Client: One glutamate in a target loop sits amid side chains from both the heavy and light chains of my antibody Fv. The target is a DUF1413 domain-containing protein, or possibly one domain of it.

The target sequence is: MFEELRAIIAQKVNELEVGSRFNIRDLLGEDWPDGQGAARQLGRDFRANLRDFPEVEDEGKDGENLRWYRRT

The starting design is: VH: EVKLVESGGGLVQPGGSRKLSCAASGFTLSFGRLAWVRQAPGKGPEWVAFIKVVLDEKYYADTVTGRFTISRENAKNTLYLEMSSLRSEDTAMYYCARSELGVKGGGNRDYWGQGTSVTVSS VL: DVVMTQTPLSLPVSLGDQASISCRSSQSLDEPGYDTWLHWYLQKPGQSPKLLIYKVSNRASGVPDRFSGSGSGTDFTLKISRVEAEDLGVYFCSQHSKSSFTFGGGTKLEIK

Predicted starting complex, target first:
């Protein structure tokens, strides 16, 4: 799942304005997987592979338990 | 430049079958969604089926499930809609559409073809 | 699923008028923290629909700034600050989930 979407994630991150905040579901938009298990695993895999996205900073979870990232 | 051109419409009897084609040009591998959307005269559009391109996941509206099949032929860059057990309610203009709307500033990759008309009448 | 209701069905205007079109959904389209997938399209006579506004308030490429979208929850609005002849046609709202989308029945913007 994550490996199939890696290139599209990199492209979408690159197209963001510097300083923008995002969550991975909205970033992927039309490409977001429908199944809850697949979606959760994709979120975990992106976080586990952040070293491959040097322009992304993990900002942790907000009060709604939603994880945020920032385009640097 | 992205272009989408539908074909294969026409008059068909109730219970009949028809296969629509959508020839795409101006993109090779796309992200987002390829879809069939139909519009009956004087009515709003109604989505029929779509494919999430990267994941190759297919979805159908309840009104067509079991009767319609969406498919794609990458070598021909063509999207298909196979329709069977056609009913008068399926009479509409059928559009194919490409959508990729998740990226701010990355362009609005929401394109529609000109449509092909399907009329189901005895 | 989600029903999209547009009002008015027909909106007669003079060129230069402000126009306002309402779209209401049968259930909230909002999810805290996530984008709201509510879009607006314009369909001119003899043409396919063209995207105007995506995700409530974002103008599509090439769309003039006289078009604006707003709203939340179940209530959404498209405004045109000064109607021009090229703006005439039928406007549709749509909601967009991962496994379905539905469209409003349309609002025809036409000359008085």
């Amino acid at each position: 799942m994550f490996e199939e979407l890696r290139a599209i994630i990199a492209q979408k991150v690159n197209e963001l304005e510097v300083g923008s905040r995002f969550n991975i579901r909205d970033l992927l938009g039309e490409d977001w997987p429908d199944g809850q298990g697949a979606a959760r695993q994709l979120g975990r895999d992106f976080r586990a592979n952040l070293r491959d996205f040097p322009e992304v900073e993990d900002e942790g979870k907000d009060g709604e338990n939603l994880r945020w990232y920032r385009r640097t | 430049e992205v272009k989408l051109v539908e074909s294969g419409g026409g008059l068909v009897q109730p219970g009949g079958s028809r296969k629509l084609s959508c020839a795409a040009s101006g993109f090779t591998l796309s992200f987002g969604r390829l879809a069939w959307v139909r519009q009956a005269p004087g009515k709003g559009p109604e989505w029929v089926a779509f494919i999430k391109v990267v994941l190759d996941e297919k979805y159908y509206a309840d009104t067509v499930t079991g009767r319609f099949t969406i498919s794609r032929e990458n070598a021909k860059n063509t999207l298909y809609l196979e329709m069977s057990s056609l009913r008068s309610e399926d009479t509409a203009m059928y559009y194919c559409a490409r959508s990729e709307l998740g990226v701010k500033g990355g362009g609005n990759r929401d394109y529609w073809g000109q449509g092909t008309s399907v009329t189901v009448s005895s | 699923d989600v029903v999209m209701t547009q009002t008015p069905l027909s909106l007669p205007v003079s060129l230069g008028d402000q126009a306002s079109i309402s779209c209401r959904s049968s259930q909230s389209l909002d999810e805290p923290g996530y984008d709201t997938w509510l879009h607006w399209y314009l369909q001119k006579p003899g043409q396919s629909p063209k995207l105007l506004i995506y995700k409530v308030s974002n103008r599509a490429s090439g769309v003039p700034d006289r078009f604006s979208g707003s709203g939340s929850g179940t209530d959404f609005t498209l405004k045109i600050s000064r109607v021009e002849a090229e703006d005439l046609g039928v406007y549709f709202c749509s909601q967009h989930s991962k496994s379905s989308f539905t469209f409003g029945g349309g609002t025809k913007l036409e000359i008085k």

Consultant: That is Glu30, numbering sequentially along each chain. The site also takes in the target's first helix and a patch around Arg25. All structures and effects here are computed predictions, judged at the interface, and none is measured.

Client: The first step is heavy lysine 104 to asparagine. What happens?

Consultant: Predicted affinity is about unchanged. The CDR-H3 lysine has no steady target contact, and asparagine only grazes target Leu16 and Ser20. Heavy Arg33 loses its salt bridge to target Glu30, with no evident net cost.

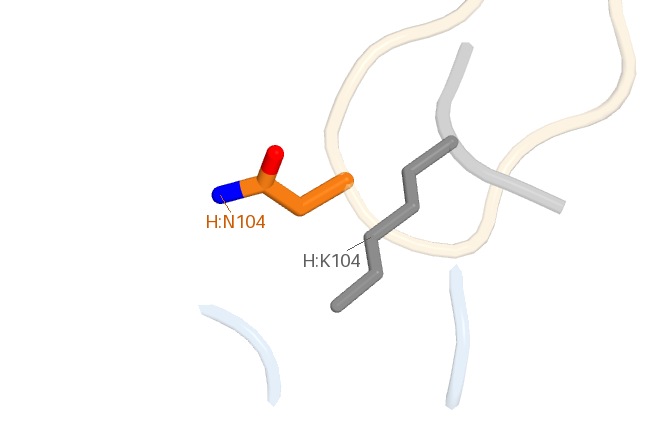
Heavy lysine 104 to asparagine, with the old binder laid onto the new pose and no target residue near enough to draw; close-ups show old side chains gray, new ones orange and target residues blue. Only one of the repeated predictions is pictured each time, with dashes for its possible hydrogen bonds; the discussion ignores those that don't recur across predictions.

Client: What about light tyrosine 34 to phenylalanine?

Consultant: The calculation is indifferent. Either ring in CDR-L1 lies against target Asn23, Arg25, Asp26 and Leu66, so the hydroxyl appears dispensable. The starting design remains the incumbent, the best so far.

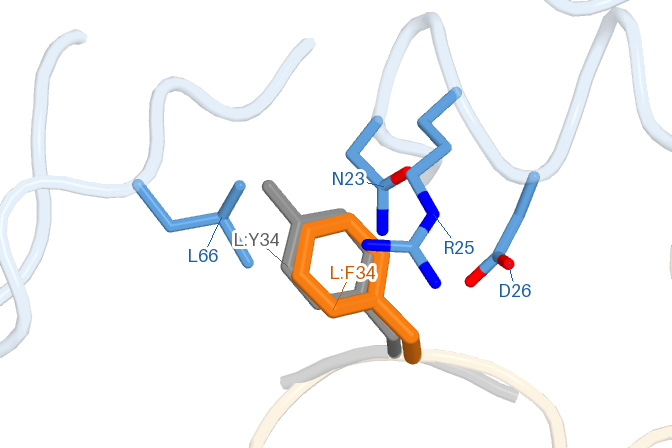
Light tyrosine 34 to phenylalanine, with target Asn23, Arg25, Asp26 and Leu66.

Client: And heavy leucine 55 to valine?

Consultant: This is predicted to improve binding and joins the incumbent. The shorter CDR-H2 side chain keeps target Met1 and Pro33 but gives up Leu5, while heavy Phe31 leaves target Gln11. Heavy Glu57 now meets Pro33 and hydrogen-bonds to the Asp34 backbone, despite nearing that residue's negative charge. Valine may let the loop settle closer.

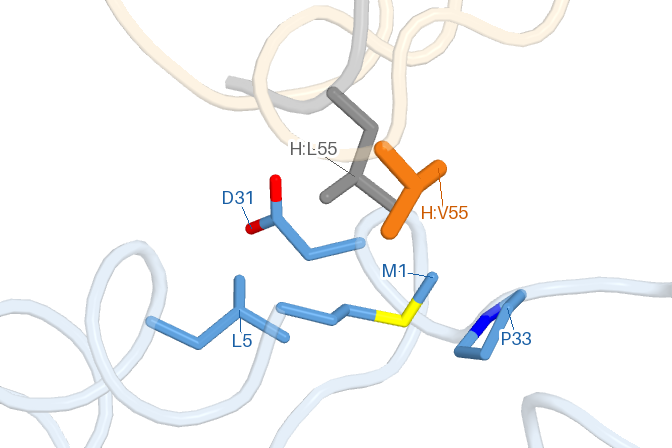
Heavy leucine 55 to valine, with target Met1, Leu5, Asp31 and Pro33.

Client: How does heavy glutamate 57 to glutamine fare?

Consultant: Predicted affinity holds level, so the incumbent stays. Glutamine keeps the Pro33 contact and backbone hydrogen bond, and rests against target Asp34 without repulsion. Heavy Val55 reaches Leu5, but heavy Lys52 loses a salt bridge to Asp34, perhaps offsetting those gains.

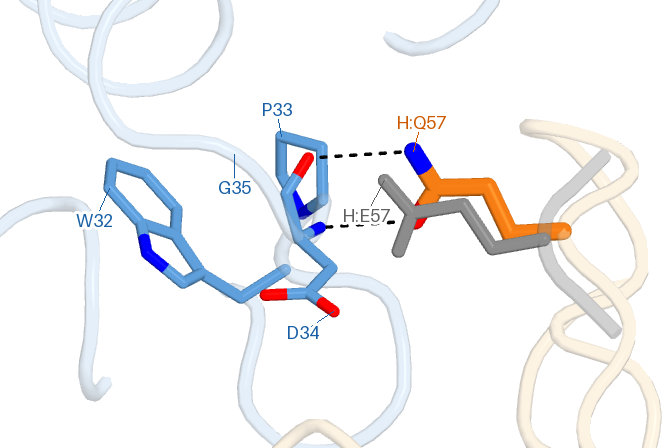
Heavy glutamate 57 to glutamine, with target Trp32, Pro33, Asp34 and Gly35.

Client: What does heavy valine 54 to proline do?

Consultant: It is predicted to impair binding severely. Valine sits against Glu4 and Leu5 on the target's first helix, whereas the proline variant cannot be placed reliably. Proline restricts the backbone and lacks an amide hydrogen, so it may distort CDR-H2.

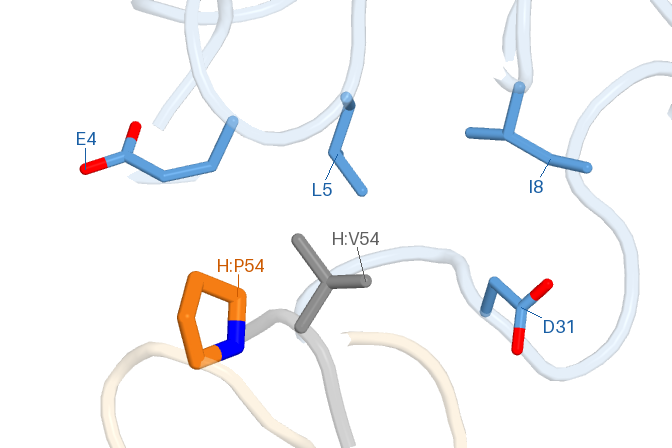
Heavy valine 54 to proline, with target Glu4, Leu5, Ile8 and Asp31.

Client: Suppose heavy glycine 106 to phenylalanine comes with light tyrosine 34 to leucine?

Consultant: The calculation strongly disfavors the pair. Phenylalanine leans on target Glu15, which glycine only brushes, and light Pro32 gains target Glu64. Leucine, however, keeps only Arg25 and Leu66 from the tyrosine's patch. Hydrogen bonds from light Gly33 to Asn23 and heavy Tyr59 to Asp34 disappear, as does heavy Val103's contact with Asp26. Losing the ring is a plausible cause, but neither mutation is isolated.

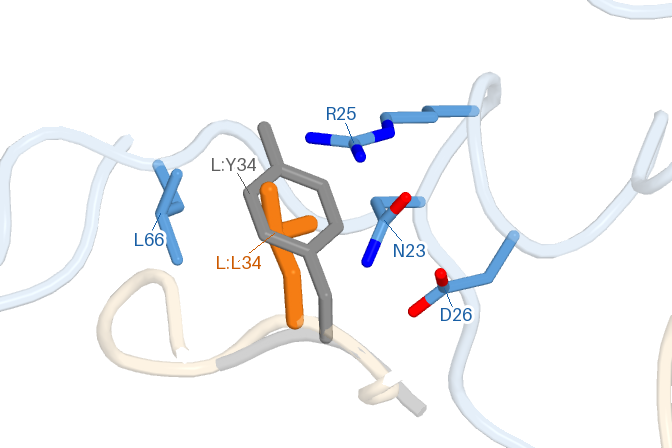
Light tyrosine 34 to leucine, with target Asn23, Arg25, Asp26 and Leu66.

Client: And heavy glycine 105 to asparagine?

Consultant: No real change in binding is predicted. Glycine skims target Glu15, Leu16 and Glu17, and asparagine makes no lasting contact. This CDR-H3 position seems peripheral.

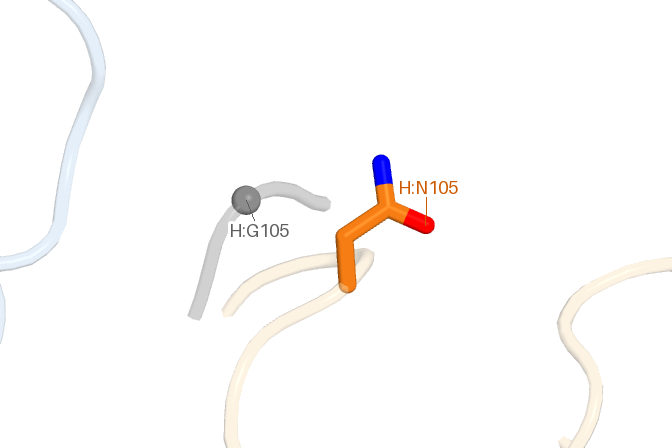
Heavy glycine 105 to asparagine, with the old binder laid onto the new pose and no target residue near enough to draw.

Client: What about heavy arginine 33 to lysine with light serine 99 to arginine?

Consultant: Together they are neutral in the calculation, and neither is kept. In CDR-H1, lysine forms a salt bridge with target Glu30, which the incumbent's arginine merely lies against. The new CDR-L3 arginine reaches target Asp34 more fully than serine does. Heavy Glu57 also contacts Asp34, but heavy Tyr59 loses its hydrogen bond there, so the changes may cancel.

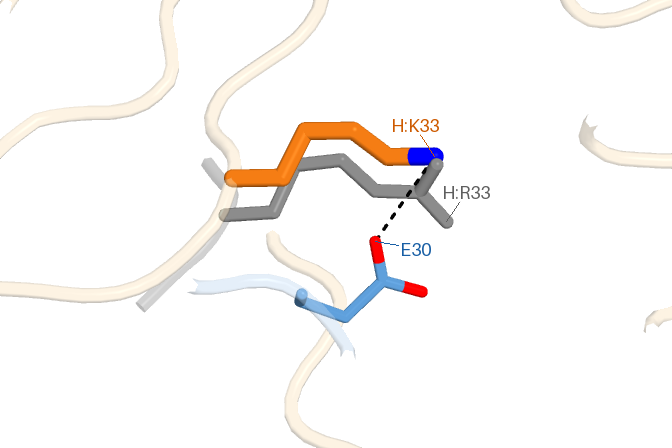
Heavy arginine 33 to lysine, with target Glu30.

Client: How about heavy glutamate 57 to tryptophan?

Consultant: Predicted affinity is lower. Tryptophan covers target Pro33 and Asp34 but loses the hydrogen bond to the Asp34 backbone. Glutamate and glutamine both make that bond, suggesting it matters more than added bulk.

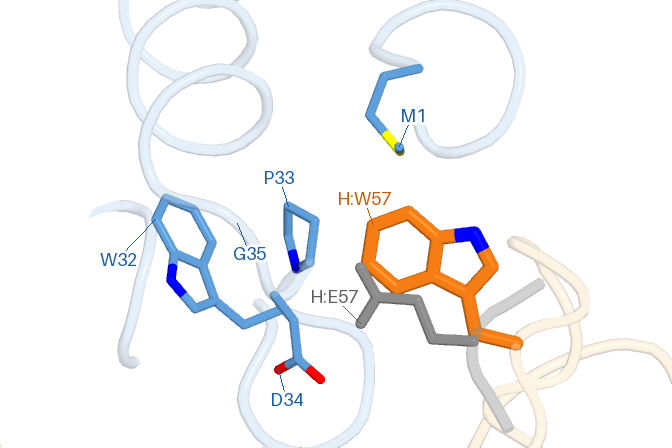
Heavy glutamate 57 to tryptophan, with target Met1, Trp32, Pro33, Asp34 and Gly35.

Client: What comes of light tyrosine 34 to serine?

Consultant: Predicted affinity is far lower, and the modelled complex becomes uncertain. Serine offers a hydroxyl but is probably too small to span target Asn23, Arg25, Asp26 and Leu66 as a ring does.

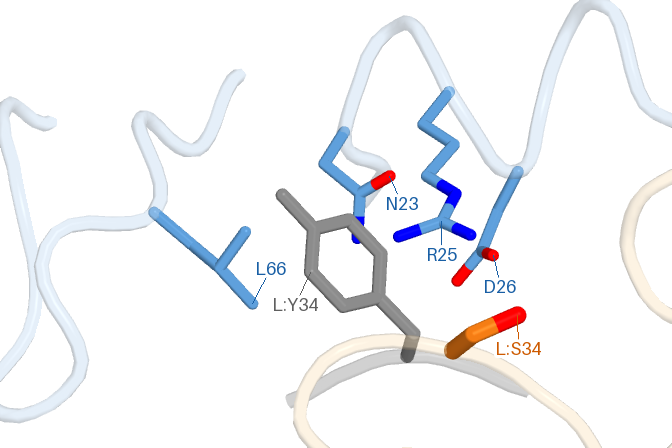
Light tyrosine 34 to serine, with target Asn23, Arg25, Asp26 and Leu66.

Client: And light tyrosine 34 to aspartate?

Consultant: This is heavily disfavored by the calculation, with no dependable binding arrangement. Aspartate could in principle pair with target Arg25, but it removes the ring and brings negative charge toward Asp26. Only phenylalanine has matched tyrosine here, which points to a need for a broad aromatic surface.

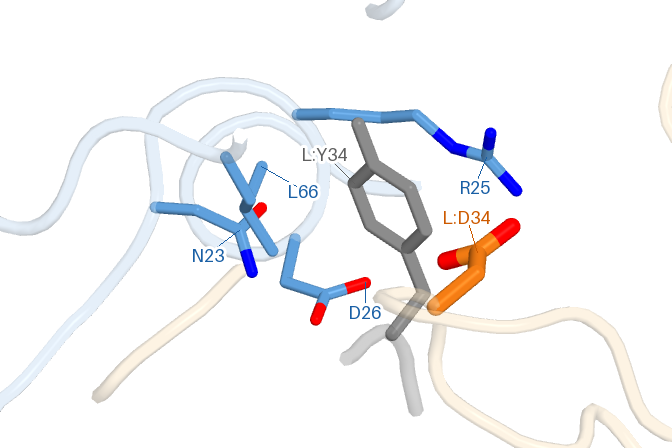
Light tyrosine 34 to aspartate, laid onto the earlier design's pose, with target Asn23, Arg25, Asp26 and Leu66.

Client: What does heavy valine 55 to lysine give?

Consultant: It is predicted to impair binding greatly. Valine nestles against target Met1 and Pro33, while the lysine variant finds no convincing placement. A long, charged side chain probably suits this nonpolar spot poorly, even with acidic residues nearby.

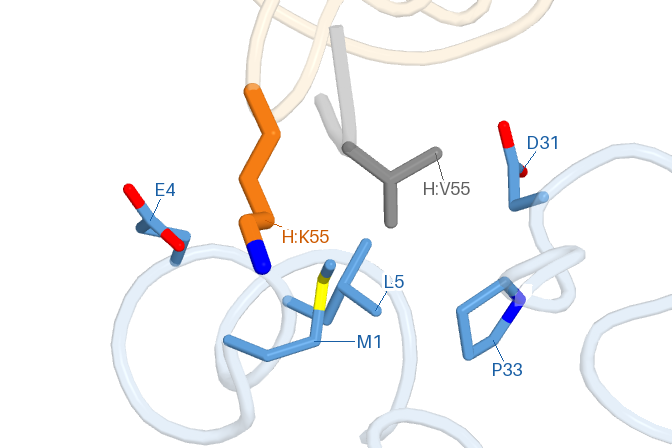
Heavy valine 55 to lysine, with target Met1, Glu4, Leu5, Asp31 and Pro33.

Client: How does heavy phenylalanine 31 to histidine compare?

Consultant: Predicted affinity is higher, and histidine enters the incumbent alongside Val55. This CDR-H1 ring keeps target Ile8 and adds Asp31, although heavy Tyr59 loses its hydrogen bond to Asp34. A smaller, polar ring may better suit a border between hydrophobic and acidic surfaces.

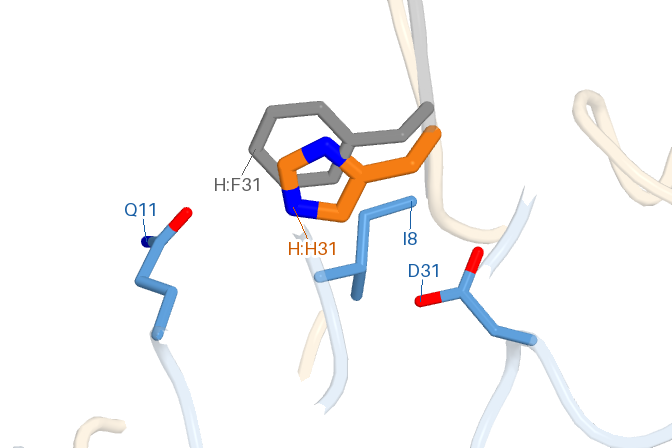
Heavy phenylalanine 31 to histidine, with target Ile8, Gln11 and Asp31.

Client: What about heavy lysine 52 to histidine with heavy glutamate 57 to tyrosine?

Consultant: Predicted affinity falls steeply, and no trustworthy complex emerges. In the incumbent, Lys52 touches target Glu30, hydrogen-bonds to the Trp32 backbone and forms a salt bridge with Asp34. Glu57 bonds to the backbone of Asp34 and Gly35. Shorter, mostly neutral histidine and bulky tyrosine probably cannot sustain this network, but their effects cannot be separated.

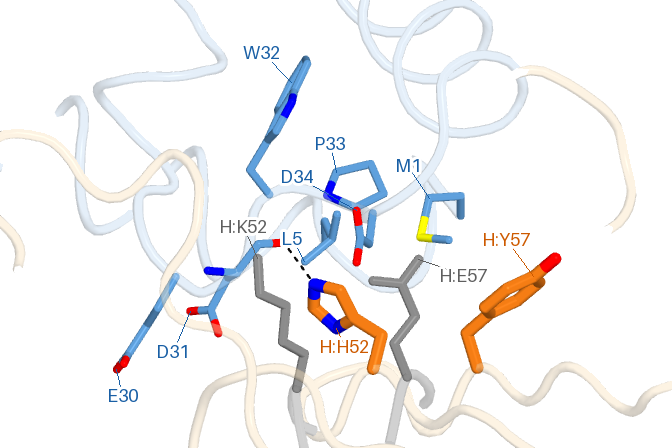
Heavy lysine 52 to histidine and glutamate 57 to tyrosine, with target Met1, Leu5 and the stretch from Glu30 to Asp34.

Client: And heavy leucine 101 to threonine with light glutamate 31 to methionine?

Consultant: The calculation disfavors them. In CDR-H3, threonine keeps leucine's backbone hydrogen bond to target Glu30, trades packing there for a side-chain bond, and adds a backbone bond to Lys12. Heavy Ser99, though, loses its bond to Glu30. Methionine touches target Arg25 but cannot form glutamate's salt bridge. Either loss could contribute.

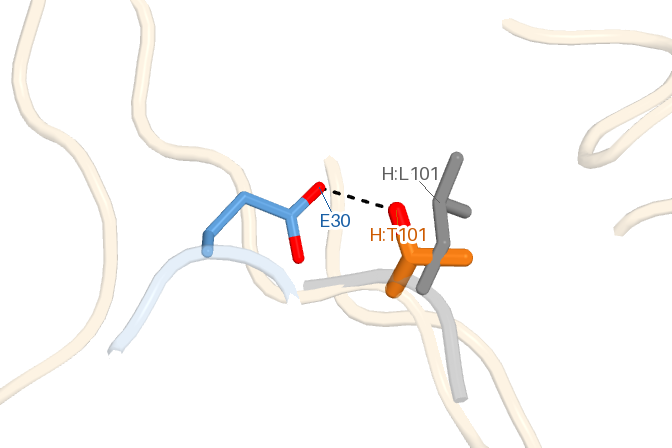
Heavy leucine 101 to threonine, with target Glu30.

Client: What happens with light serine 97 to glutamine and light serine 99 to threonine?

Consultant: Predicted binding stays about the same, as does the incumbent. Glutamine just reaches target Arg25 from a position without steady contact, and threonine drops serine's faint touch on Asp34. Heavy Glu100 also stops packing against target Lys12. These CDR-L3 positions seem to contribute little.

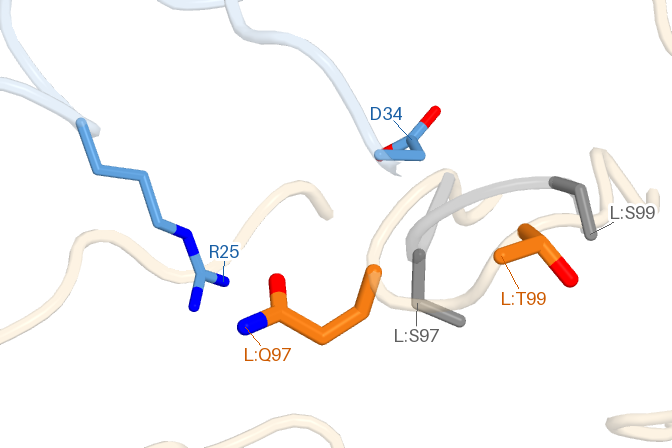
Light serine 97 to glutamine and serine 99 to threonine, with target Arg25 and Asp34.

Client: How about heavy valine 54 to isoleucine with heavy glutamate 100 to aspartate?

Consultant: The pair is predicted to improve binding, and both are carried forward. Isoleucine keeps target Glu4 and Leu5 and extends to Ile8. Aspartate retains the salt bridge to Lys12 without glutamate's packing, and lies near the like charge of Glu30 as well as Asp31. Heavy Leu101 loses its packing against Glu30. Fuller hydrophobic contact with the helix could explain the gain, but neither mutation appears alone.

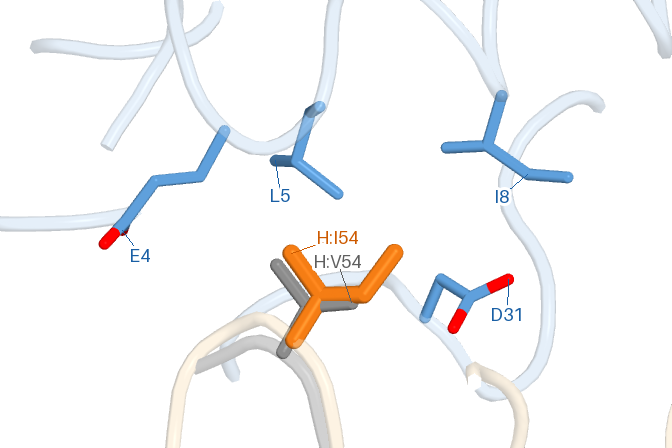
Heavy valine 54 to isoleucine, with target Glu4, Leu5, Ile8 and Asp31.

Client: Which design is best overall?

Consultant: This incumbent, with heavy His31, Ile54, Val55 and Asp100 and the original light chain. Its predicted affinity is far higher than the starting design's, and its interface is modelled with confidence.

Its sequence is: VH: EVKLVESGGGLVQPGGSRKLSCAASGFTLSHGRLAWVRQAPGKGPEWVAFIKVIVDEKYYADTVTGRFTISRENAKNTLYLEMSSLRSEDTAMYYCARSDLGVKGGGNRDYWGQGTSVTVSS VL: DVVMTQTPLSLPVSLGDQASISCRSSQSLDEPGYDTWLHWYLQKPGQSPKLLIYKVSNRASGVPDRFSGSGSGTDFTLKISRVEAEDLGVYFCSQHSKSSFTFGGGTKLEIK

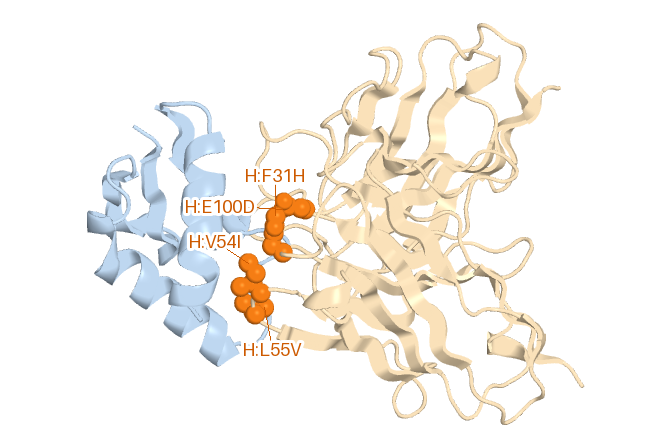
The whole final complex, with the target pale blue, the binder pale orange and side chains that differ from the start as orange spheres.

Client: So what does this target want from a binder?

Consultant: The predictions favor compact, branched hydrophobic residues at heavy 54 and 55, against target Met1, Leu5, Ile8 and Pro33, and histidine at heavy 31, between Ile8 and Asp31. They favor an aromatic ring at light 34, over Asn23, Arg25, Asp26 and Leu66, and glutamate or glutamine at heavy 57 to bond with the target backbone.

The favored design surrounds target Glu30 with heavy Arg33, Lys52, Ser99 and Leu101 and light Trp37. It also pairs opposite charges: heavy Lys52 with target Asp34, heavy Asp100 with Lys12, heavy Arg109 with Glu15, and light Glu31 with Arg25, though no step isolates their individual worth.

Heavy 104 and 105 and light 97 and 99 appear tolerant of the changes tried. The calculation argues against proline at heavy 54, lysine at heavy 55, tryptophan at heavy 57, replacing heavy Lys52 and Glu57 together with rings, and small polar residues at light 34.